User: The target is a histidine kinase from Bacteroidota, possibly just one domain of it, and the binder is an antibody Fv.

Target sequence: MSLRGPIISIEDDEDDQYLIGQVIQQLNLPNSLRFFSNGQTALHYLRTTAEQPFLILCDINMPIMNGLELRREINESEYLRTKSIPFVYLTTAANSQLIKEAYDSMVQGFYKKAIDYSGLNQQLKLIVEYWQSCLHPNSQL

Starting design: VH: QVQLVQSGAEVKKPGASVKVSCKAFGYTFTEYIMHWVRQAPGQGLEWVGWINPNIGATNYAQKFQGRVTMTRDTSISTAYMELSRLRSDDTAVYYCARIGESHYGLGIWGQGTMVTVSS VL: DIQMTQSPSSVSASVGDRVTIACRASESISEFLNWYQQRPGKAPQLLIYAANKLESGVPSRFSGSGSGTDFTLTINSLQPEDFATYYCQQDYKYPETFGGGTKLEIK

Predicted structure:
């Protein structure tokens, strides 16, 4: 995890991508924002990048490779596990079984995506500020 | 202009080691994984491994595990590949290659370094 | 390890011809297949990435197709400068692997 690394948004809905982009821009962060529309292309980027992402925001329901499958692939990769990238679900699909499965996979959070700009702004601000204040393996103490 | 410039040709005896350098120009060295690929005379391409120059993590093809060491010096934007306990069948051109902007394929290649292992 | 099989191993063709080179993976690699051109004495150059995407600066006479296990590089209207060896390569799973190459000779 790097405080200046990119924020990774894995979201197949173009309207939600736009909204997330607007919210992140309004937070005036130094982090770049990278969008992926499915888990397979996101996984390939994660395996091939030398960048150290700050945060992954991942939807569950996506074509080709869904968010649960992506998390499983990350957990099975020693390399990706050692990068210690915070992984948070931000999804419209939420029920007790999905929440249990997500936390069994040791994700760092599960949020039901807000339906409007104001709610999403509040959610993303909370998530980003939390991780900005965290200590991580590359932090100088 | 993005380019990779490698160290010059080497002639070694069996049992020795060789260290090939690859200096990066025209881009942020720590943003892209650096691969190493070799090609024996008249033969195809063989992946040796890669280094993440940001964190120093490496991934080697099993064939080279235990004999190859990849390192980098971020202050001079240079990657290194060292191959130890050389054998005659290690004779090859060794390329450094950077992952492409798309993160698919190897888009930028060094000129290659010929390593000759002969007794 | 994922084995990459290229065919044919060599082909002779005339300027203006259409040439097709095949690459087969031993297991599905989705679209994670790249094509390289290597001229004699030179480093390889990326032509096609992600099965069908043209690298910047590569002439439009080159095209790629396929997904899963079967892939094709096509050169339309062959030119004298296309004399080279062509390699496919998968970057789906480690270790990354290359095909054996296809040498294209101009008649």

How does this design sit on the target?

Model: Every structure and outcome here comes from computed predictions, not measurement. Numbering runs sequentially along each chain, not by an antibody scheme.

The Fv covers the target helix carrying Q40 to T48, the loop after it, and Y79 on another helix. Heavy-chain I33 lies against target T48, T49 and A50, while CDR-H2 meets A50 and Y79, and CDR-H3 reaches H44, Y45, T48 and T49. Light-chain S30, F32 and D91 together cover target Q40 and H44, and light-chain Y94 hydrogen-bonds to the backbone of target R47.

This is our template, meaning the best design so far, from which each variant is made.

User: Would the binder bind better or worse after heavy-chain I33F?

Model: Worse, by prediction. In CDR-H1, isoleucine rests on target T48, T49 and A50, where the helix runs into the loop. The variant cannot be placed reliably, so its contacts are unknown, but a rigid aromatic ring may fit this spot poorly.

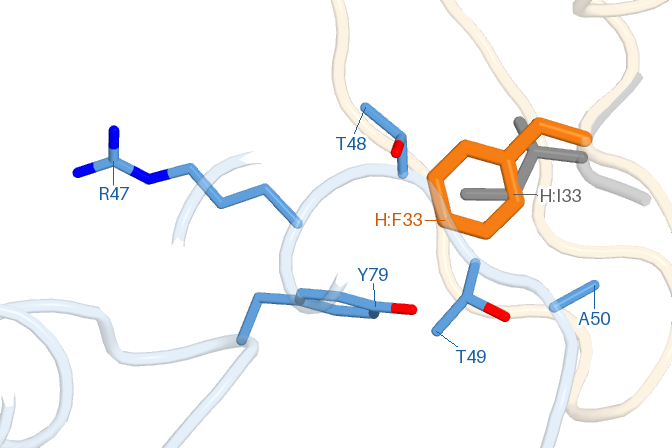
Heavy-chain I33F near target T48, T49 and A50, with the old side chain gray, the new one orange and target residues blue. In every panel, a dashed line is a polar contact in that particular model; the text goes by what most predictions agree on, which may be fewer bonds.

User: If we introduce heavy-chain I33L+N54W, should we expect improvement?

Model: No, expect a decline. Leucine shifts the branch point of the side chain lying on target T48 to A50. Tryptophan replaces a small CDR-H2 amide that hydrogen-bonds to the backbone of target A50. No dependable pose emerges, and either substitution could be responsible.

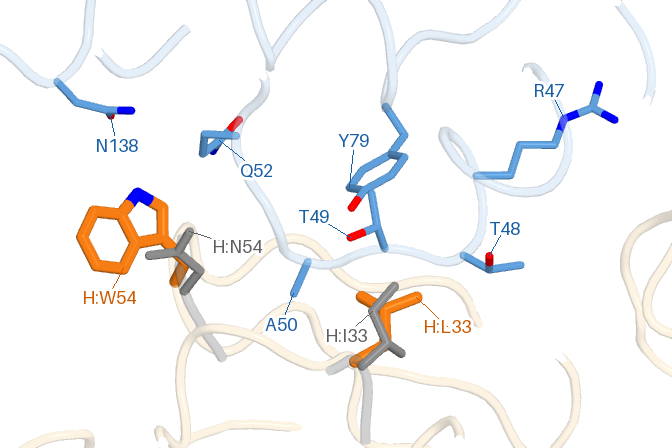
Heavy-chain I33L+N54W with target T48, T49, A50 and Q52.

User: Does the heavy-chain W50H variant bind more tightly or more loosely than the template?

Model: Much more loosely, the prediction says. This CDR-H2 tryptophan lies against target Y79. With histidine the binding pose is uncertain; its smaller, more polar ring probably cannot offer the tyrosine the same broad surface.

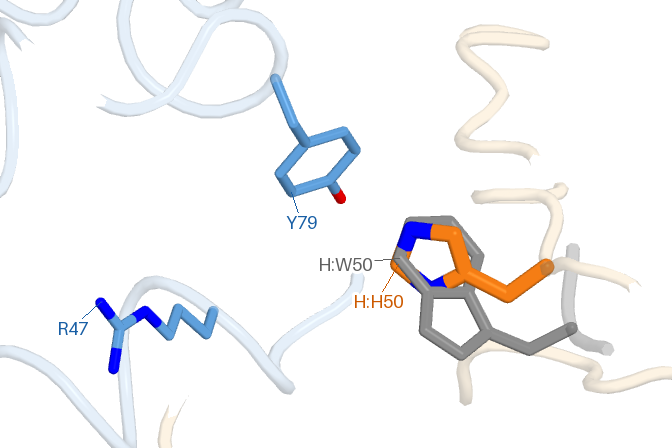
Heavy-chain W50H beside target R47 and Y79.

User: Is binding better or worse after heavy-chain I99V+G100S?

Model: Better, as modelled, and this becomes the template. In CDR-H3, isoleucine rests on target T48, whereas the shorter valine only grazes it. Heavy-chain position 100 has no consistent target contact before or after. Elsewhere, heavy-chain H103 gains packing against target T48, and heavy-chain N54 against target A50. The loops may settle more snugly, though neither substitution can be credited alone.

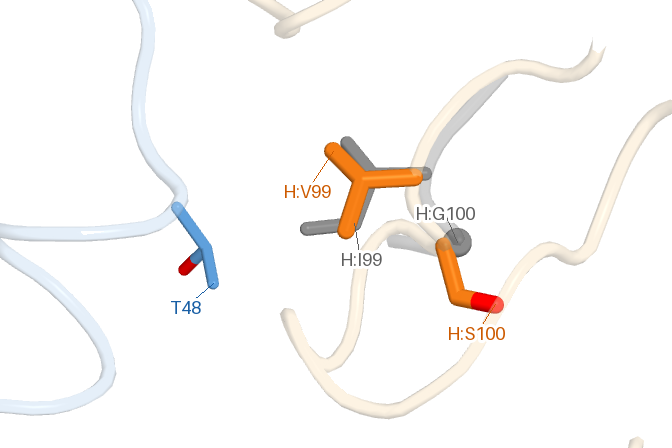
Heavy-chain I99V+G100S with target T48.

User: Should we expect light-chain D91L to improve the binder?

Model: No, expect a steep decline. The CDR-L3 aspartate sits against target H44, and the leucine variant has no trustworthy pose. A carboxylate can pair with histidine's polar ring as a hydrocarbon cannot, which may explain the loss.

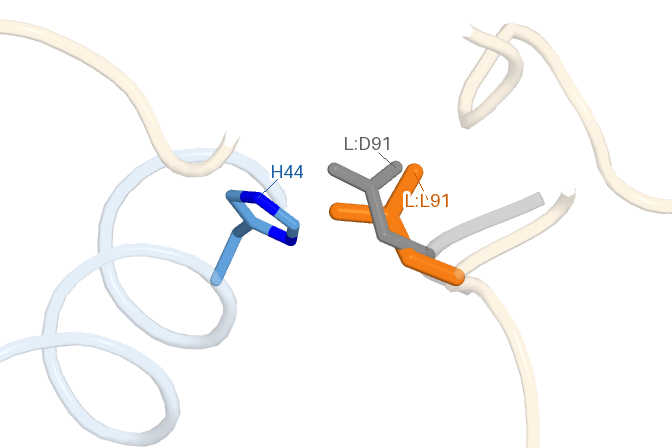
Light-chain D91L, overlaid on the earlier design's pose, with target H44.

User: Does heavy-chain I33S + light-chain D91S tighten or loosen binding?

Model: It is predicted to loosen it greatly. The template's isoleucine covers target T48 to A50, and its aspartate meets target H44. Two serines remove nonpolar bulk from one site and charge from the other. The resulting arrangement is uncertain, and the two effects cannot be separated.

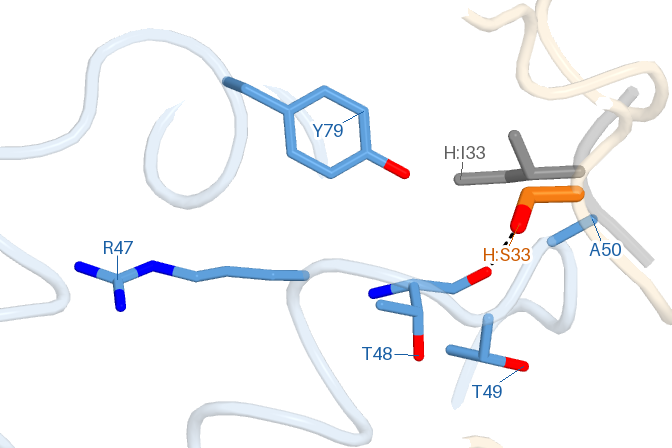
Heavy-chain I33S near target T48, T49 and A50.

User: Would binding be better or worse after heavy-chain A57V?

Model: Far worse, by prediction. Both alanine and valine at this CDR-H2 position touch target Y79, so the contacts do not explain the drop. One possibility is that the close approach to the ring leaves little room beyond a methyl group.

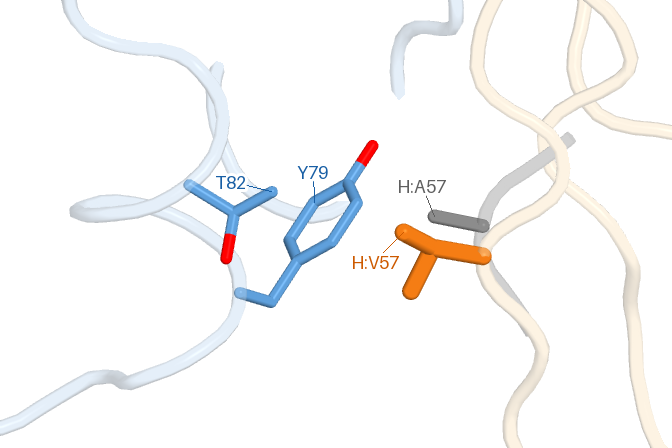
Heavy-chain A57V with target Y79 and T82.

User: If we introduce heavy-chain I33G, should the binder improve?

Model: No, a large decline is expected. Glycine removes the whole side chain that rests on target T48, T49 and A50, and no reliable pose remains. Lost packing and a floppier loop are both plausible causes. Together with the phenylalanine result, this suggests the position needs bulk of a suitable shape.

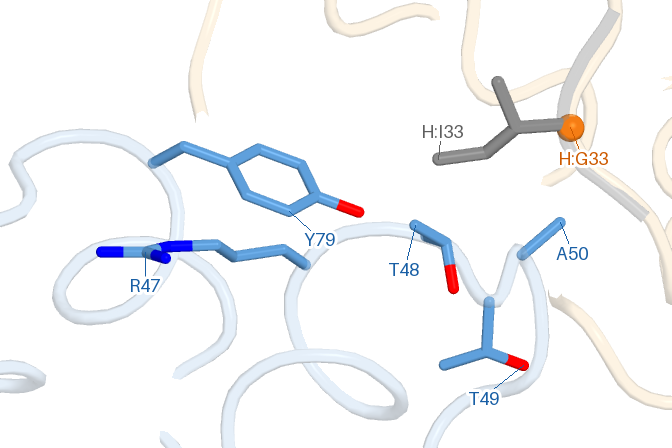
Heavy-chain I33G beside target T48, T49, A50 and Y79.

User: Does the light-chain D91T variant hold the target more tightly or more loosely?

Model: More loosely, as computed. Threonine hydrogen-bonds to target H44, where aspartate simply lies against it. However, heavy-chain H103 loses its backbone hydrogen bond to that histidine while gaining one to target T48, and heavy-chain N54 loses both its bond and its packing at target A50. The losses seem to outweigh the gains. The decline is milder than with leucine, consistent with a preference for polarity here.

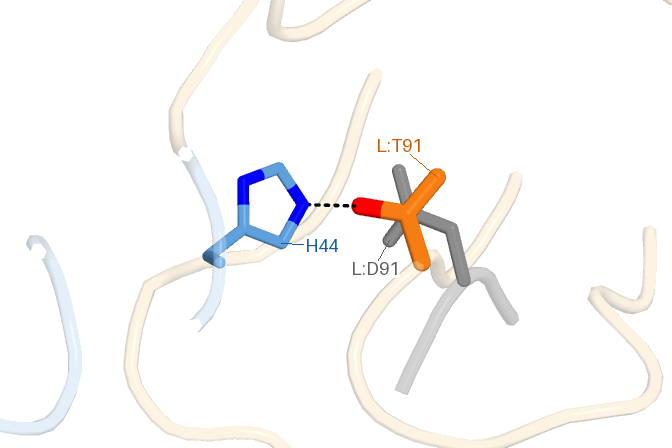
Light-chain D91T next to target H44.

User: Better or worse after heavy-chain I55T + light-chain S30N?

Model: Worse, the prediction indicates. In the template, heavy-chain I55 in CDR-H2 leans on target Q52, which threonine hardly reaches. Light-chain position 30 in CDR-L1 keeps its hydrogen bond to target Q40. Reduced packing is the visible difference, but the asparagine could also contribute.

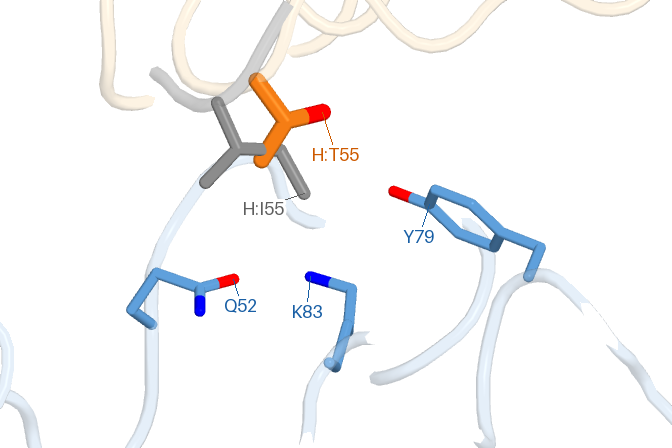
Heavy-chain I55T with target Q52, Y79 and K83.

User: Should we expect a gain from heavy-chain I33M+N52D?

Model: Yes, improvement is expected, and both substitutions join the template. Methionine keeps target T48 but trades T49 and A50 for Y79. The CDR-H2 aspartate retains asparagine's contact with target A50 and hydrogen bond to Y79, and adds packing on that ring. Heavy-chain I55 now meets target Y79 too.

Nearby, heavy-chain E31 gains a backbone-to-backbone bond with target E51, the backbone bond of heavy-chain H103 moves from target H44 to T48, and heavy-chain N54 loses its bond and packing at target A50. A flexible methionine and a good hydrogen-bond acceptor may help enclose the tyrosine, but their individual shares are unknown.

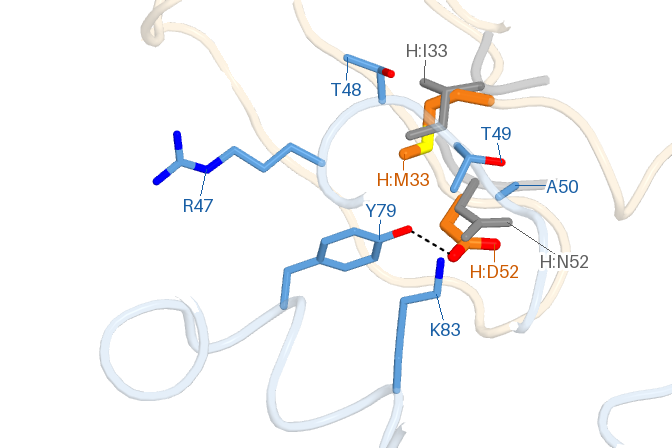
Heavy-chain I33M+N52D with target T48, A50 and Y79.

User: Does the heavy-chain N54H variant bind more tightly or more loosely than this template?

Model: Neither; it is predicted to bind about as well, so the template stays. The asparagine now only brushes target M1, A50 and Q52. Histidine settles against target Q52, and light-chain D91 gains packing on target H44, but these added contacts bring no evident benefit.

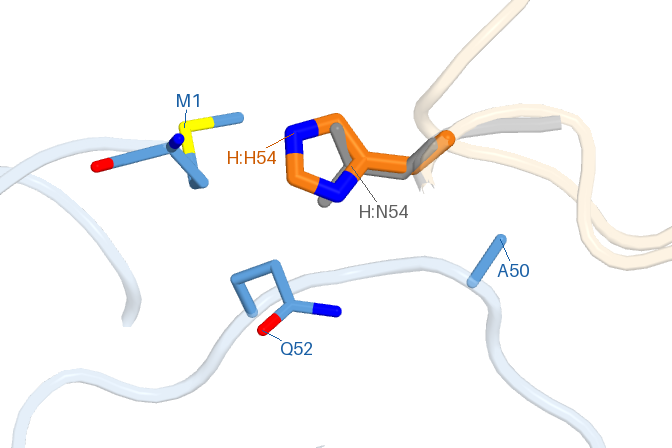
Heavy-chain N54H near target M1, A50 and Q52.

User: Would the binder bind better or worse after heavy-chain T30V?

Model: Neither; predicted binding is similar, and the substitution is not kept. Threonine and the similarly shaped valine both just skim target M1 and A50, so this CDR-H1 position appears peripheral.

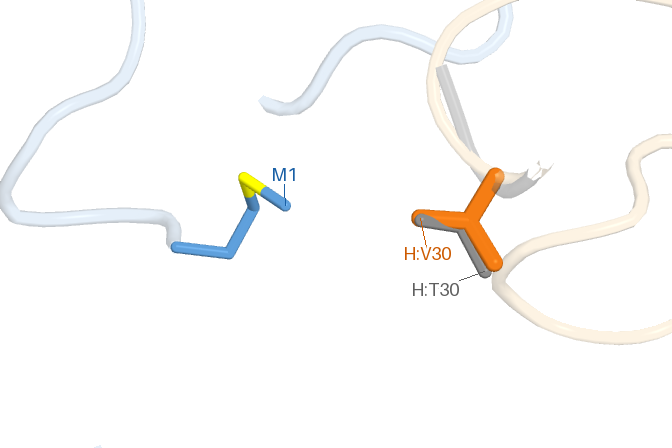
Heavy-chain T30V with target M1.

User: If we introduce heavy-chain I55Y+H103S, should we expect improvement?

Model: No, expect a sharp decline. Heavy-chain I55 rests on target Y79. Heavy-chain H103, in CDR-H3, lies against target Y45, T49 and E51, hydrogen-bonds to T49, and bonds through its backbone to T48. The variant's placement is unreliable. Serine probably cannot fill the histidine's space, and the new tyrosine might crowd target Y79, but neither is tested alone.

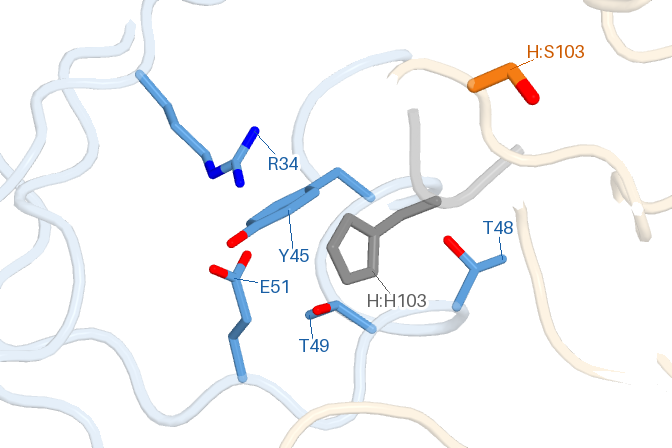
Heavy-chain H103S, overlaid on the earlier design's pose, with target Y45, T48, T49 and E51.

User: Is binding tighter or looser with heavy-chain E31W+A57Q?

Model: Looser, as modelled. The CDR-H1 tryptophan keeps the backbone bond to target E51, adds one to A50 and lies against E51. Glutamine, like alanine, touches target Y79. Yet heavy-chain I55 loses its packing on that tyrosine, and heavy-chain H103 loses its bond to target T49 and packing on E51, while regaining its backbone bond to H44. Crowding at heavy-chain position 57 would fit the valine result, though the tryptophan may share the blame.

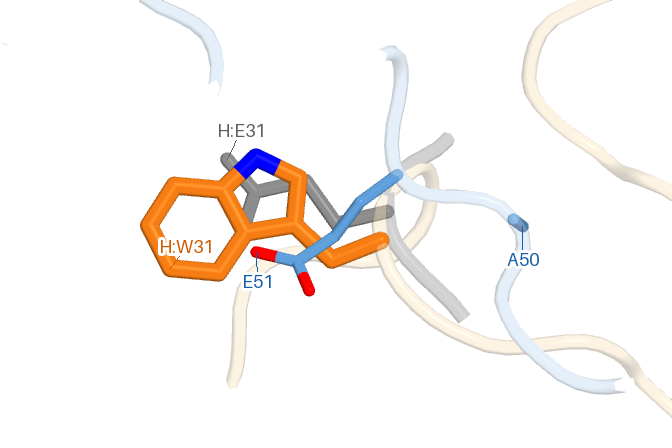
Heavy-chain E31W beside target A50 and E51.

User: Would the binder bind better or worse after light-chain E31I?

Model: Better, by prediction, and the substitution enters the template. Both side chains at this CDR-L1 position only graze target T41, so the contacts do not account for the gain. Removing a charge at the rim might help, but that is conjecture.

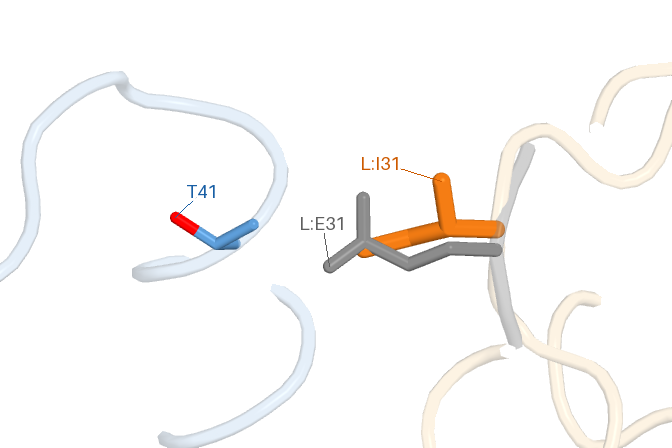
Light-chain E31I near target T41.

User: Should we expect improvement from light-chain D91Y?

Model: No, expect a large decline. In the current template, the aspartate hydrogen-bonds to target H44 through both backbone and side chain. The tyrosine variant yields no credible pose, perhaps because its ring is too large for a site suited to a short polar group.

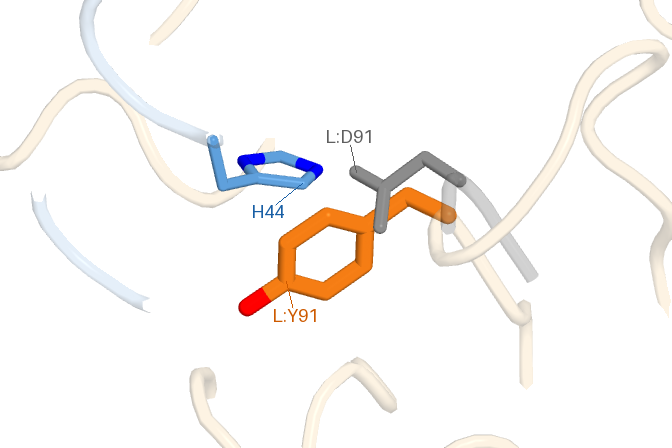
Light-chain D91Y with target H44.

User: Which design comes out best overall?

Model: The one carrying heavy-chain I33M+N52D+I99V+G100S and light-chain E31I. It is predicted to be far better than the start, and its interface is modelled with confidence.

Final design: VH: QVQLVQSGAEVKKPGASVKVSCKAFGYTFTEYMMHWVRQAPGQGLEWVGWIDPNIGATNYAQKFQGRVTMTRDTSISTAYMELSRLRSDDTAVYYCARVSESHYGLGIWGQGTMVTVSS VL: DIQMTQSPSSVSASVGDRVTIACRASESISIFLNWYQQRPGKAPQLLIYAANKLESGVPSRFSGSGSGTDFTLTINSLQPEDFATYYCQQDYKYPETFGGGTKLEIK

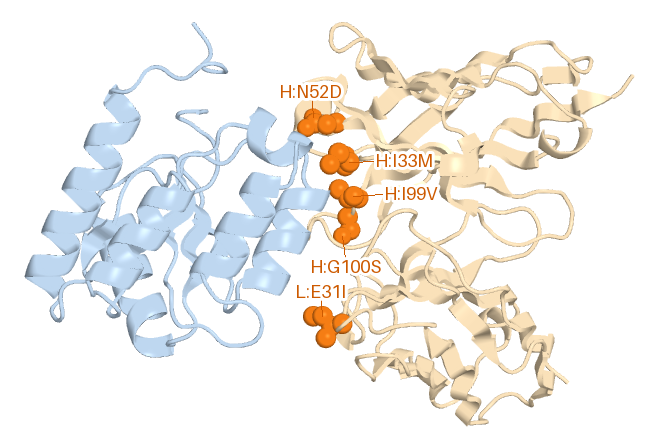
The whole final complex, with the target pale blue, the binder pale orange and side chains that differ from the start as orange spheres.

User: What does this target want from a binder?

Model: The predictions favor a close enclosure of target Y79 by heavy-chain residues: a broad aromatic at W50, a flexible nonpolar chain at M33, a hydrogen-bonding partner at D52, nonpolar packing at I55 and a small side chain at A57.

Along the target helix and loop, they favor heavy-chain H103, whose polar ring lies against target Y45, T49 and E51 and bonds to the latter two. Target H44 is best served by the short carboxylate of light-chain D91, flanked by the aromatic rings of light-chain F32 and heavy-chain Y104. Light-chain S30 supplies a hydrogen bond to target Q40.

They also favor isoleucine over glutamate at light-chain position 31, while heavy-chain I33M+N52D and I99V+G100S are supported only as pairs. They disfavor glycine or phenylalanine at heavy-chain position 33, histidine in place of heavy-chain W50, extra bulk at heavy-chain A57, and replacement of light-chain D91, especially by a nonpolar or large side chain.